Researcher: The target is a SiaC family regulatory phosphoprotein domain-containing protein from Bacteroidota.

Target sequence: MENLYIAPTIRTPEIIFDYAKGELELIGRSIPEHAMQYYTPLFNWIDEYLTKPKANTTLNVKMEYFNTSSSKCVLEIIKKLKKLTENNHQLIVNWYYEEDDIDIKRTGEDFQVLTDFSFQFHGIDDLF

Starting nanobody, numbered sequentially along the chain: EVQLVESGGGLVQAGGSLRLSCVASGISIRKSRMAWYRQPPGNERDWVATISSDTTHYADSVKGRFTVSRDNAKNTLYLQMNSLEPEDTATYYCWDISRDIWGQGTLVTVSS

The predicted pose of the binder on its target:
Amino acid sequence: MENLYIAPTIRTPEIIFDYAKGELELIGRSIPEHAMQYYTPLFNWIDEYLTKPKANTTLNVKMEYFNTSSSKCVLEIIKKLKKLTENNHQLIVNWYYEEDDIDIKRTGEDFQVLTDFSFQFHGIDDLF
Amino acid sequence: EVQLVESGGGLVQAGGSLRLSCVASGISIRKSRMAWYRQPPGNERDWVATISSDTTHYADSVKGRFTVSRDNAKNTLYLQMNSLEPEDTATYYCWDISRDIWGQGTLVTVSS
Repeated sequence: MENLYIAPTIRTPEIIFDYAKGELELIGRSIPEHAMQYYTPLFNWIDEYLTKPKANTTLNVKMEYFNTSSSKCVLEIIKKLKKLTENNHQLIVNWYYEEDDIDIKRTGEDFQVLTDFSFQFHGIDDLF
Repeated sequence: EVQLVESGGGLVQAGGSLRLSCVASGISIRKSRMAWYRQPPGNERDWVATISSDTTHYADSVKGRFTVSRDNAKNTLYLQMNSLEPEDTATYYCWDISRDIWGQGTLVTVSS
């Protein structure tokens, strides 16, 4: 299975999905004009990954900002990956936020409730 | 004042090499996520390379020919360009991704 790399732009995050390591990472800002179109390749990659997942999967969410349509797409990513726990595979969701960014931390807390899955929260002074 | 200033562009023959510099002032780029983009004449900006503290990534069109690096002591980002082709002709920009700061660009012209 091939890795997925998408370079960052002014409006979209950097995407680093590594199959061999089972490590999936989203970094930066997400304010695309058409969020579903932007995120469709990520959904497709994840759907394929779920057919032959690694024993341990880590999702790192390092978002500086994301609009409402992007947040729904990120939530969908987490819901898709949660299926791993139904088939004797491990998932860790690491939610990163800058210590003074209360809005990003609150979003992660809301997503934890919405997905009914416990995240690992990492407050960092120099994330970006 | 925070600035990124590119230099090192110029006219070079196909097959030649250039090294671009991006000097940062007012900030440290030591751990910054940085990228090189280029704008060919009459076209939109295209991604060239990204460097973070741990990894580098390259566009397929430049992979194997271009190398991005960072000199923390000089607070400078570099783009080493080898085996240049006429299609590499563009204005090259450095970008501090997290701070959303762009340099003004340096023109590279590759003659056949």

All structures and binding effects discussed here are computed, not measured in a laboratory.

The first step changes the nanobody's T to R at position 55, in CDR2, where the threonine has no steady contact with the target. What happens?

Modeller: Predicted binding is stronger. R55 forms a salt bridge with target E25, though it also sits near the like charge of target K62. The long, positive side chain probably gains more from the glutamate than it loses to the lysine. This design becomes the incumbent, the best so far and the basis for further substitutions.

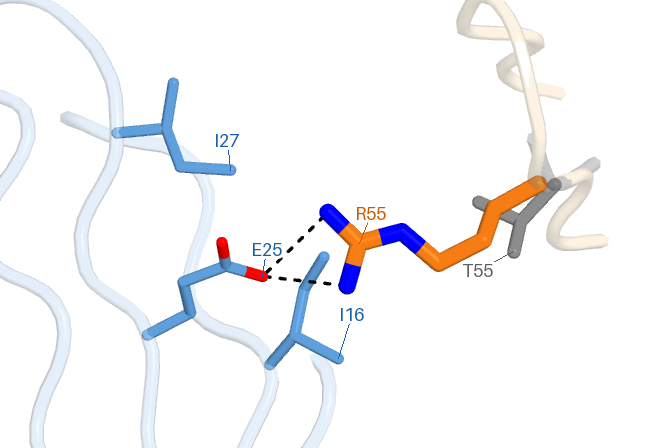
T to R at position 55 near target I16, E25 and I27, with the old side chain gray, the new one orange and target residues blue. These views use one predicted model apiece and draw its polar contacts as dashes; a bond that most other predictions lack is treated as absent in the text.

Researcher: What about I to V at position 97? That CDR3 isoleucine rests against target P8.

Modeller: Predicted binding is essentially unchanged, so the incumbent stays. V97 still meets P8, and its backbone hydrogen-bonds to target R29. The extra carbon of isoleucine seems to matter little.

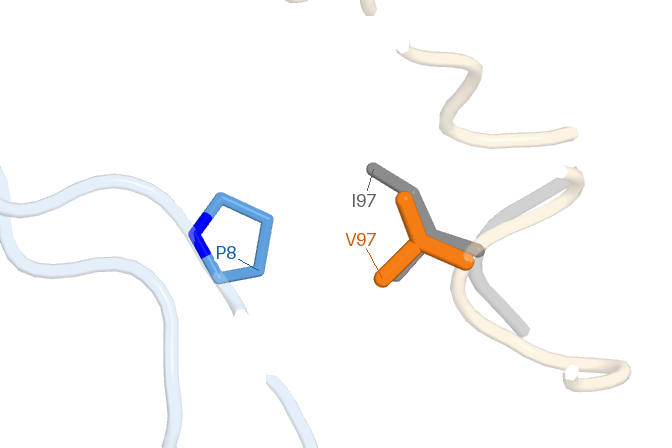
I to V at position 97, beside target P8.

Researcher: Next come R to G at position 33 and R to Y at position 55. In CDR1, R33 makes a salt bridge with target E14 and lies against target I27, while R55 pairs with target E25.

Modeller: The variant is a much poorer predicted binder, with no reliable placement on the target. Losing two salt bridges is a plausible cause, but I cannot divide the cost between the substitutions.

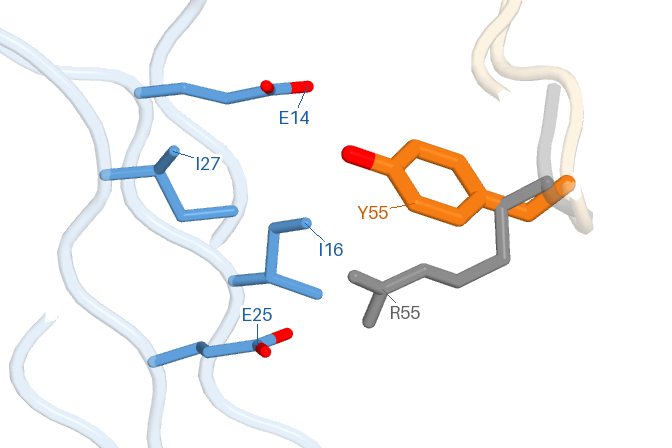
R to Y at position 55, laid onto the earlier pose, with target E14, I16, E25 and I27.

Researcher: And S to E at position 98, where the CDR3 serine touches target F128?

Modeller: The predicted effect is positive, and E98 is carried forward. It keeps the F128 contact and has a backbone hydrogen bond to target R29. A negative charge may suit the neighbourhood of that arginine, although no salt bridge appears.

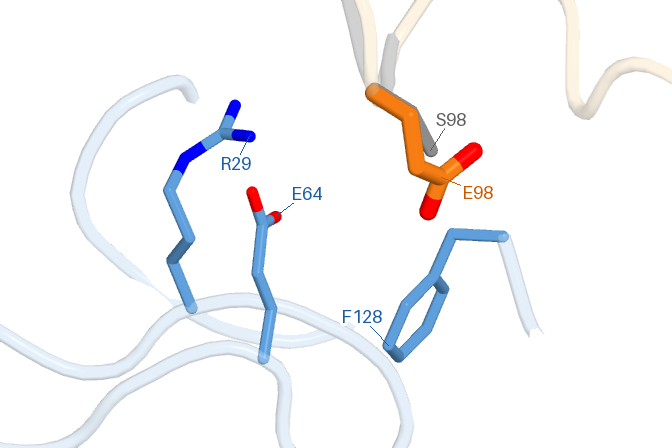
S to E at position 98, with target R29, E64 and F128.

Researcher: Take R to F at position 55. The arginine is paired with target E25 and close to target K62.

Modeller: Predicted binding is much weaker. F55 finds no lasting contact with the target. A phenyl ring removes the repulsion from K62, but it cannot pair with a glutamate, which appears to count for more.

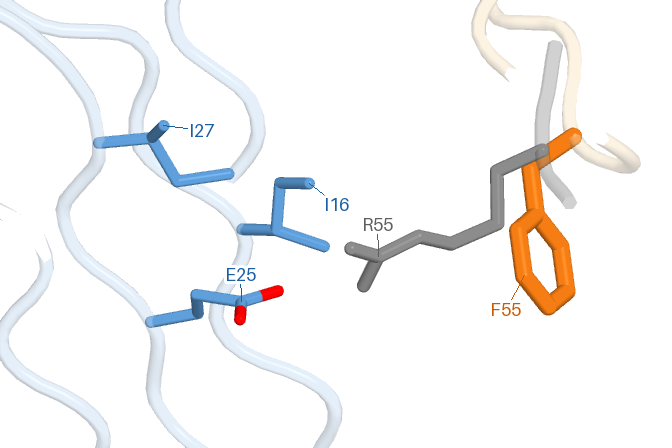
R to F at position 55, with target I16, E25 and I27.

Researcher: How does T to Q at position 50 fare? This CDR2 threonine hydrogen-bonds to target Y5.

Modeller: It is predicted to bind far more weakly, and its position on the target becomes uncertain. Glutamine can also form hydrogen bonds, but it is longer and may not fit the space that threonine occupies.

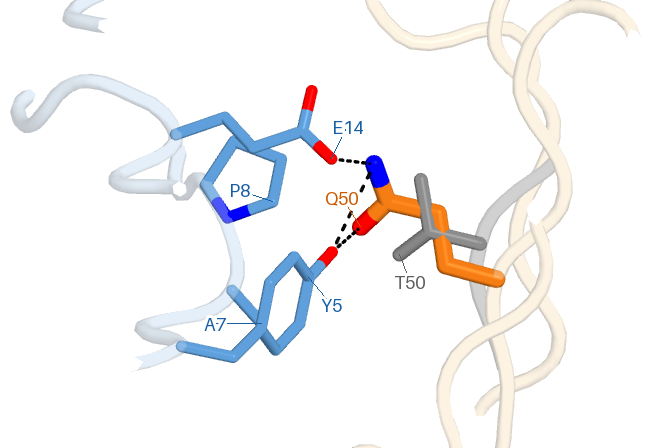
T to Q at position 50, with target Y5, A7, P8 and E14.

Researcher: Now two in CDR3: W to L at position 95 and E to Y at position 98. W95 lies against target P8, T9 and I10, and E98 contacts target R29 and F128.

Modeller: The predicted effect is strongly negative, leaving no trustworthy arrangement of the complex. Leucine probably covers less of that target loop than the broad tryptophan ring, though the tyrosine could also be responsible.

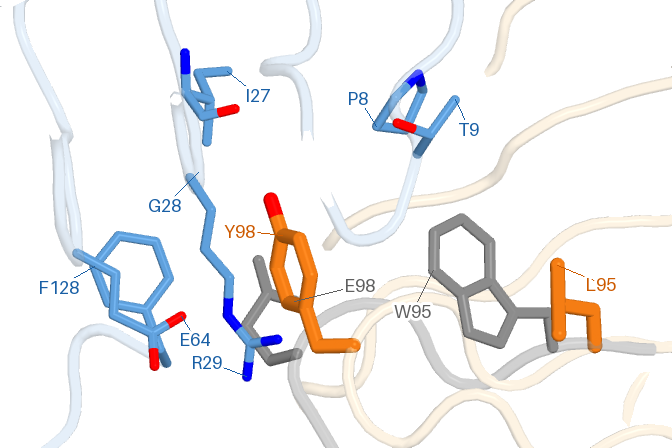
W to L at position 95 and E to Y at position 98, with target residues including P8, T9, R29 and F128.

Researcher: What of R to I at position 33 with H to Y at position 57? R33 engages target E14 and I27, and H57, in CDR2, sits against target Y5 and I16.

Modeller: This is a far poorer predicted binder, with no dependable docking. Isoleucine is hydrophobic like target I27 but offers E14 no charge. The larger ring at 57 may add to the cost.

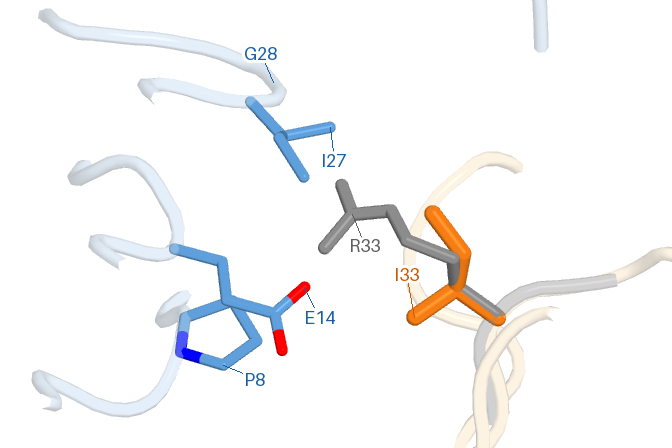
R to I at position 33, laid onto the earlier pose, with target P8, E14, I27 and G28.

Researcher: Consider W to V at position 95 and E to I at position 98. Again, the tryptophan covers target P8 to I10, and the glutamate meets target R29 and F128.

Modeller: Predicted binding weakens sharply, and the interface cannot be placed with confidence. Both variants that shrink W95 fare alike, suggesting that its size matters, but both also remove E98.

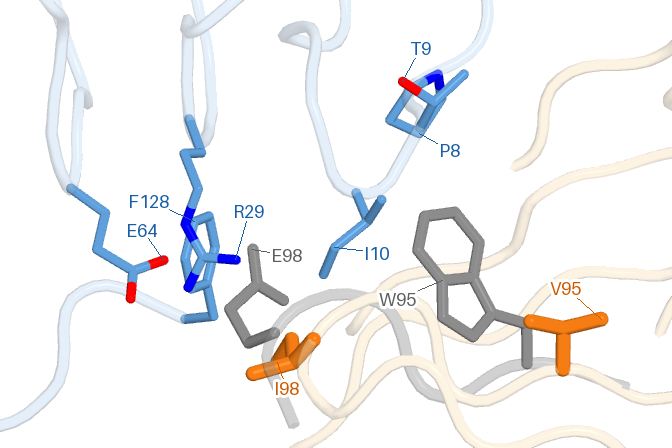
W to V at position 95 and E to I at position 98, with target residues including P8, T9, I10 and R29.

Researcher: Then S to D at position 32 and T to V at position 50. S32, in CDR1, makes no stable target contact, and T50 has its hydrogen bond to target Y5.

Modeller: The pair is predicted to bind more tightly, and both substitutions enter the incumbent. D32 has no steady contact either, while V50 gives up the hydrogen bond and nestles against target P8. Nanobody R55 switches from target E25 to E14, leaves K62 behind and rests on I16, which nanobody H57 no longer touches.

Valine has threonine's shape with a methyl in place of the hydroxyl, which may suit the nonpolar proline ring. Still, D32 could contribute indirectly, so neither gets sole credit.

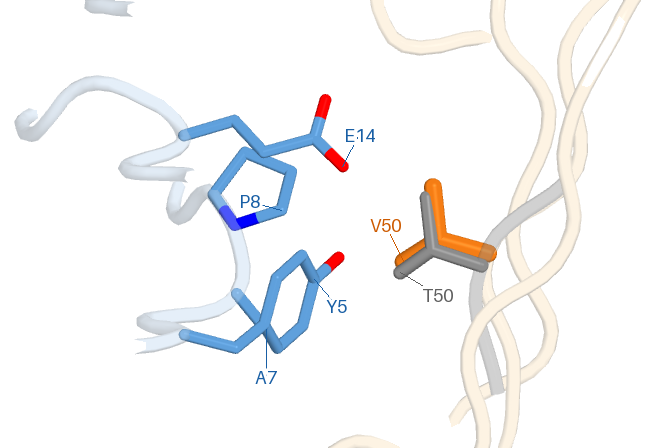
T to V at position 50, with target Y5, A7, P8 and E14.

Researcher: What follows from V to G at position 50 and H to M at position 57? V50 touches target P8, and H57 touches target Y5.

Modeller: Predicted binding is far weaker, and no convincing binding mode emerges. Glycine has no side chain to offer P8, and methionine lacks a flat ring to set against Y5. Either loss could matter.

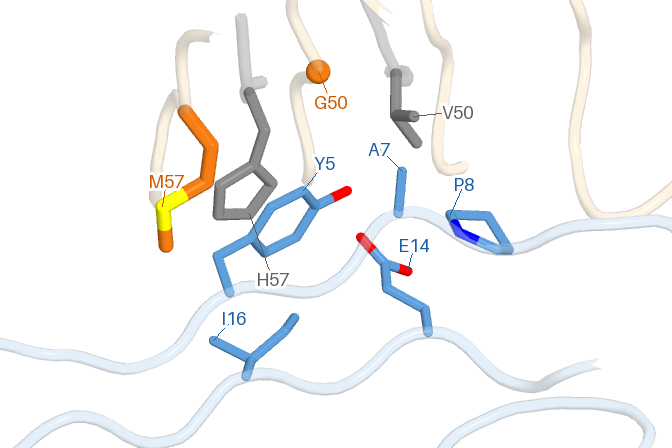
V to G at position 50 and H to M at position 57, with target Y5, A7, P8, E14 and I16.

Researcher: Suppose V goes to T at position 50, and R to S at position 55. The valine meets target P8, and the arginine now contacts target E14 and I16.

Modeller: That makes a poorer predicted binder. T50 regains the hydrogen bond to target Y5, but S55 makes no consistent contact, and nanobody framework residue W102 loses its contact with target I10. The restored bond apparently cannot offset the lost salt bridge and packing.

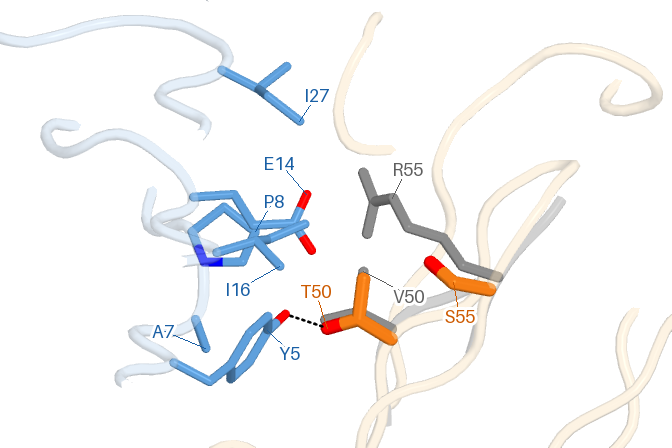
V to T at position 50 and R to S at position 55, with target residues including Y5, P8, E14 and I16.

Researcher: In CDR1, how about K to Y at position 31 and R to W at position 33? K31 only grazes target D126, while R33 contacts target E14 and I27.

Modeller: The predicted effect is large and negative, and the nanobody's orientation is unresolved. I suspect position 33 more, since a bulky neutral ring replaces a salt bridge, but Y31 is not cleared.

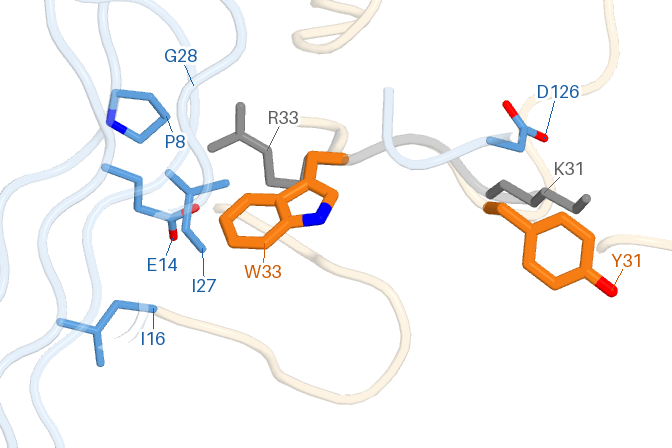
K to Y at position 31 and R to W at position 33, laid onto the earlier pose, with target residues including E14, I27 and D126.

Researcher: What does R to F at position 55 do in this incumbent, where the arginine's partners are target E14 and I16?

Modeller: It is again predicted to bind much more weakly. F55 makes no steady contact, even with hydrophobic I16 nearby. Whichever glutamate is the partner, this position seems to need arginine's charge and reach.

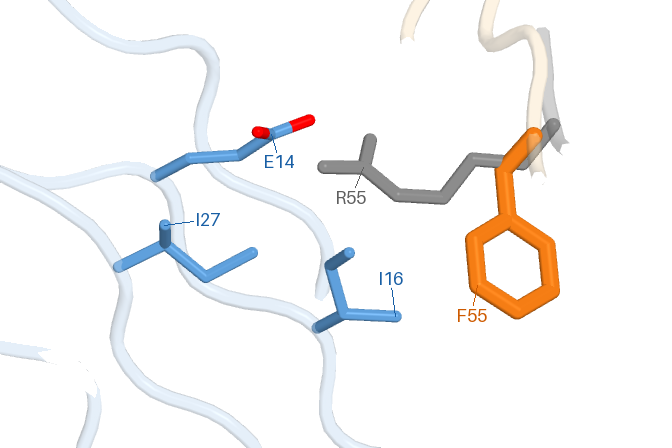
R to F at position 55, with target E14, I16 and I27.

Researcher: And V to I at position 50, where the valine lies against target P8?

Modeller: Predicted binding is weaker. I50 still touches P8, and nanobody E98 picks up a contact with target F128, so the contacts do not explain the drop. Tight space would fit both this result and the glutamine one.

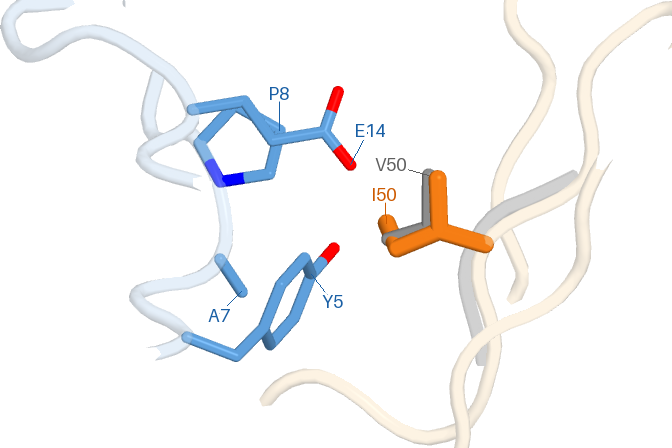
V to I at position 50, with target Y5, A7, P8 and E14.

Researcher: Now V to T at position 50 with I to M at position 97. Both old residues touch target P8, and the I97 backbone hydrogen-bonds to target R29.

Modeller: The predicted effect is strongly negative. T50 bonds to target Y5, and M97 keeps P8 but loses the R29 bond. Nanobody R55 returns from target E14 to E25, H57 replaces it against target I16, and W102 parts from target I10. Unbranched methionine may support CDR3 less well than isoleucine or valine, though its effect is not isolated.

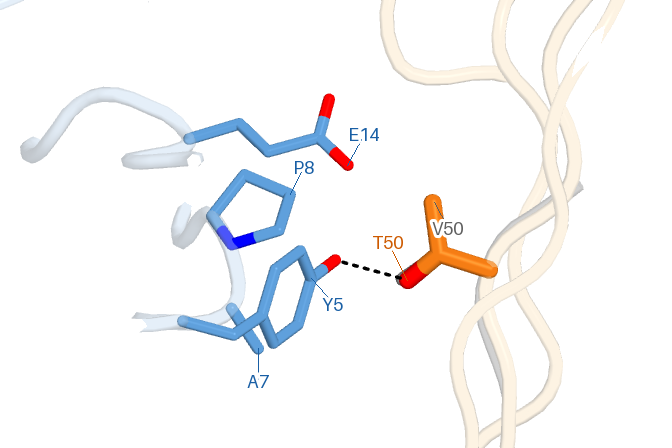
V to T at position 50, with target Y5, A7, P8 and E14.

Researcher: What about R to H at position 33 and R to Q at position 55? Both arginines pair with target E14, and they rest on target I27 and I16, respectively.

Modeller: Predicted binding falls steeply, with no well-defined complex. Histidine and glutamine are polar but shorter, and neither carries a dependable positive charge, so E14 presumably loses both salt bridges.

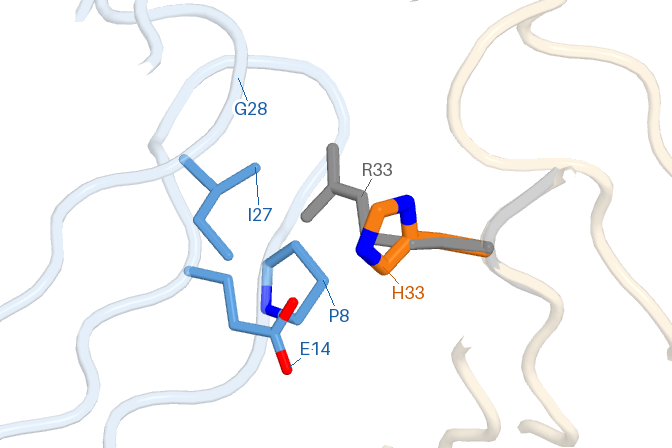
R to H at position 33, laid onto the earlier pose, with target P8, E14, I27 and G28.

Researcher: Take I to Y at position 97. The isoleucine has its contact with target P8 and its backbone bond to target R29.

Modeller: The result is a much poorer predicted binder, despite added contacts. Y97 keeps both interactions, presses on target G28 and R29, and adds a hydrogen bond to the R29 backbone. Nanobody R33 gains a bond to the target I27 backbone, and E98 touches target F128.

However, nanobody R55 abandons target E14 and I16 for E25, and W102 loses target I10. The large ring may shift the whole nanobody into a less favorable seat.

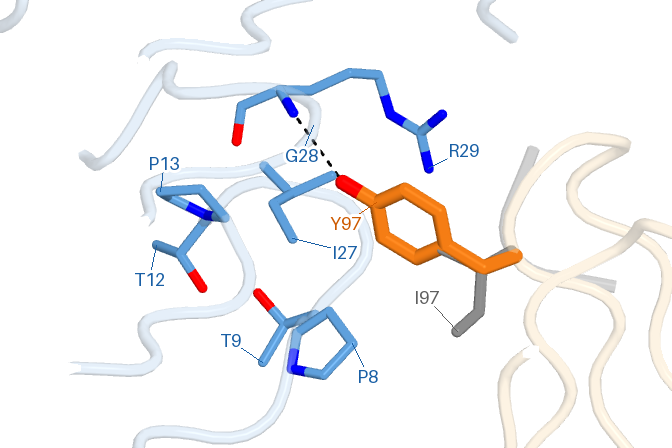
I to Y at position 97, with target residues including P8, G28 and R29.

Researcher: And R to Y at position 33 with V to M at position 50? R33 meets target E14 and I27, and V50 meets target P8.

Modeller: The pair is predicted to bind far more weakly, with no credible placement. Tyrosine cannot make the salt bridge, and methionine may crowd position 50. Their separate effects are unknown.

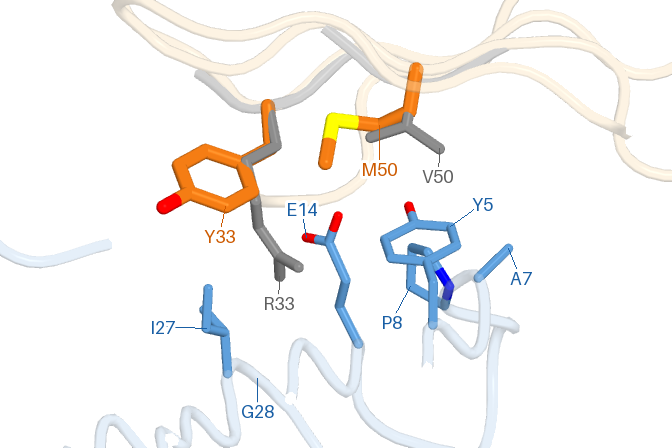
R to Y at position 33 and V to M at position 50, laid onto the earlier pose, with target residues including Y5, P8, E14 and I27.

Researcher: Which design is best overall?

Modeller: The incumbent carrying D32, V50, R55 and E98. It is a far better predicted binder than the starting nanobody, and its interface is modelled with confidence.

Its sequence is: EVQLVESGGGLVQAGGSLRLSCVASGISIRKDRMAWYRQPPGNERDWVAVISSDRTHYADSVKGRFTVSRDNAKNTLYLQMNSLEPEDTATYYCWDIERDIWGQGTLVTVSS

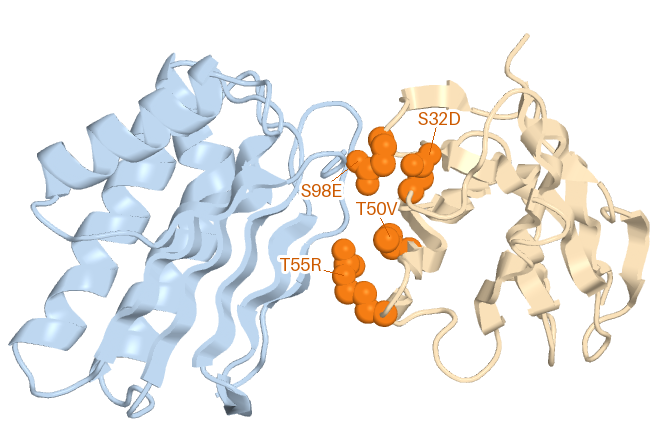
The final complex, with the target pale blue, the nanobody pale orange and side chains that differ from the start as orange spheres.

Researcher: So what does this target want from a binder?

Modeller: The predictions favor long, positive side chains at nanobody positions 33 and 55, pairing with target E14 while resting on I27 and I16. The evidence is firmer for R55, because R33 is never substituted alone.

They also favor close packing along the target stretch from Y5 to I10. Nanobody W95 and W102 cover I10, W95 also covers P8 and T9, framework W47 meets Y5 and A7, H57 meets Y5, and framework Y37 hydrogen-bonds to the P8 backbone. Beside P8, compact branched residues do best: valine at 50, and isoleucine or valine at 97. E98 and D32 belong to the best design, although neither has a steady target contact there.

The predictions argue against neutral replacements for the arginines, longer side chains at 50, a bulky ring at 97 and, less certainly, a smaller residue at 95. Added contacts are no guarantee of stronger predicted binding when existing ones are displaced.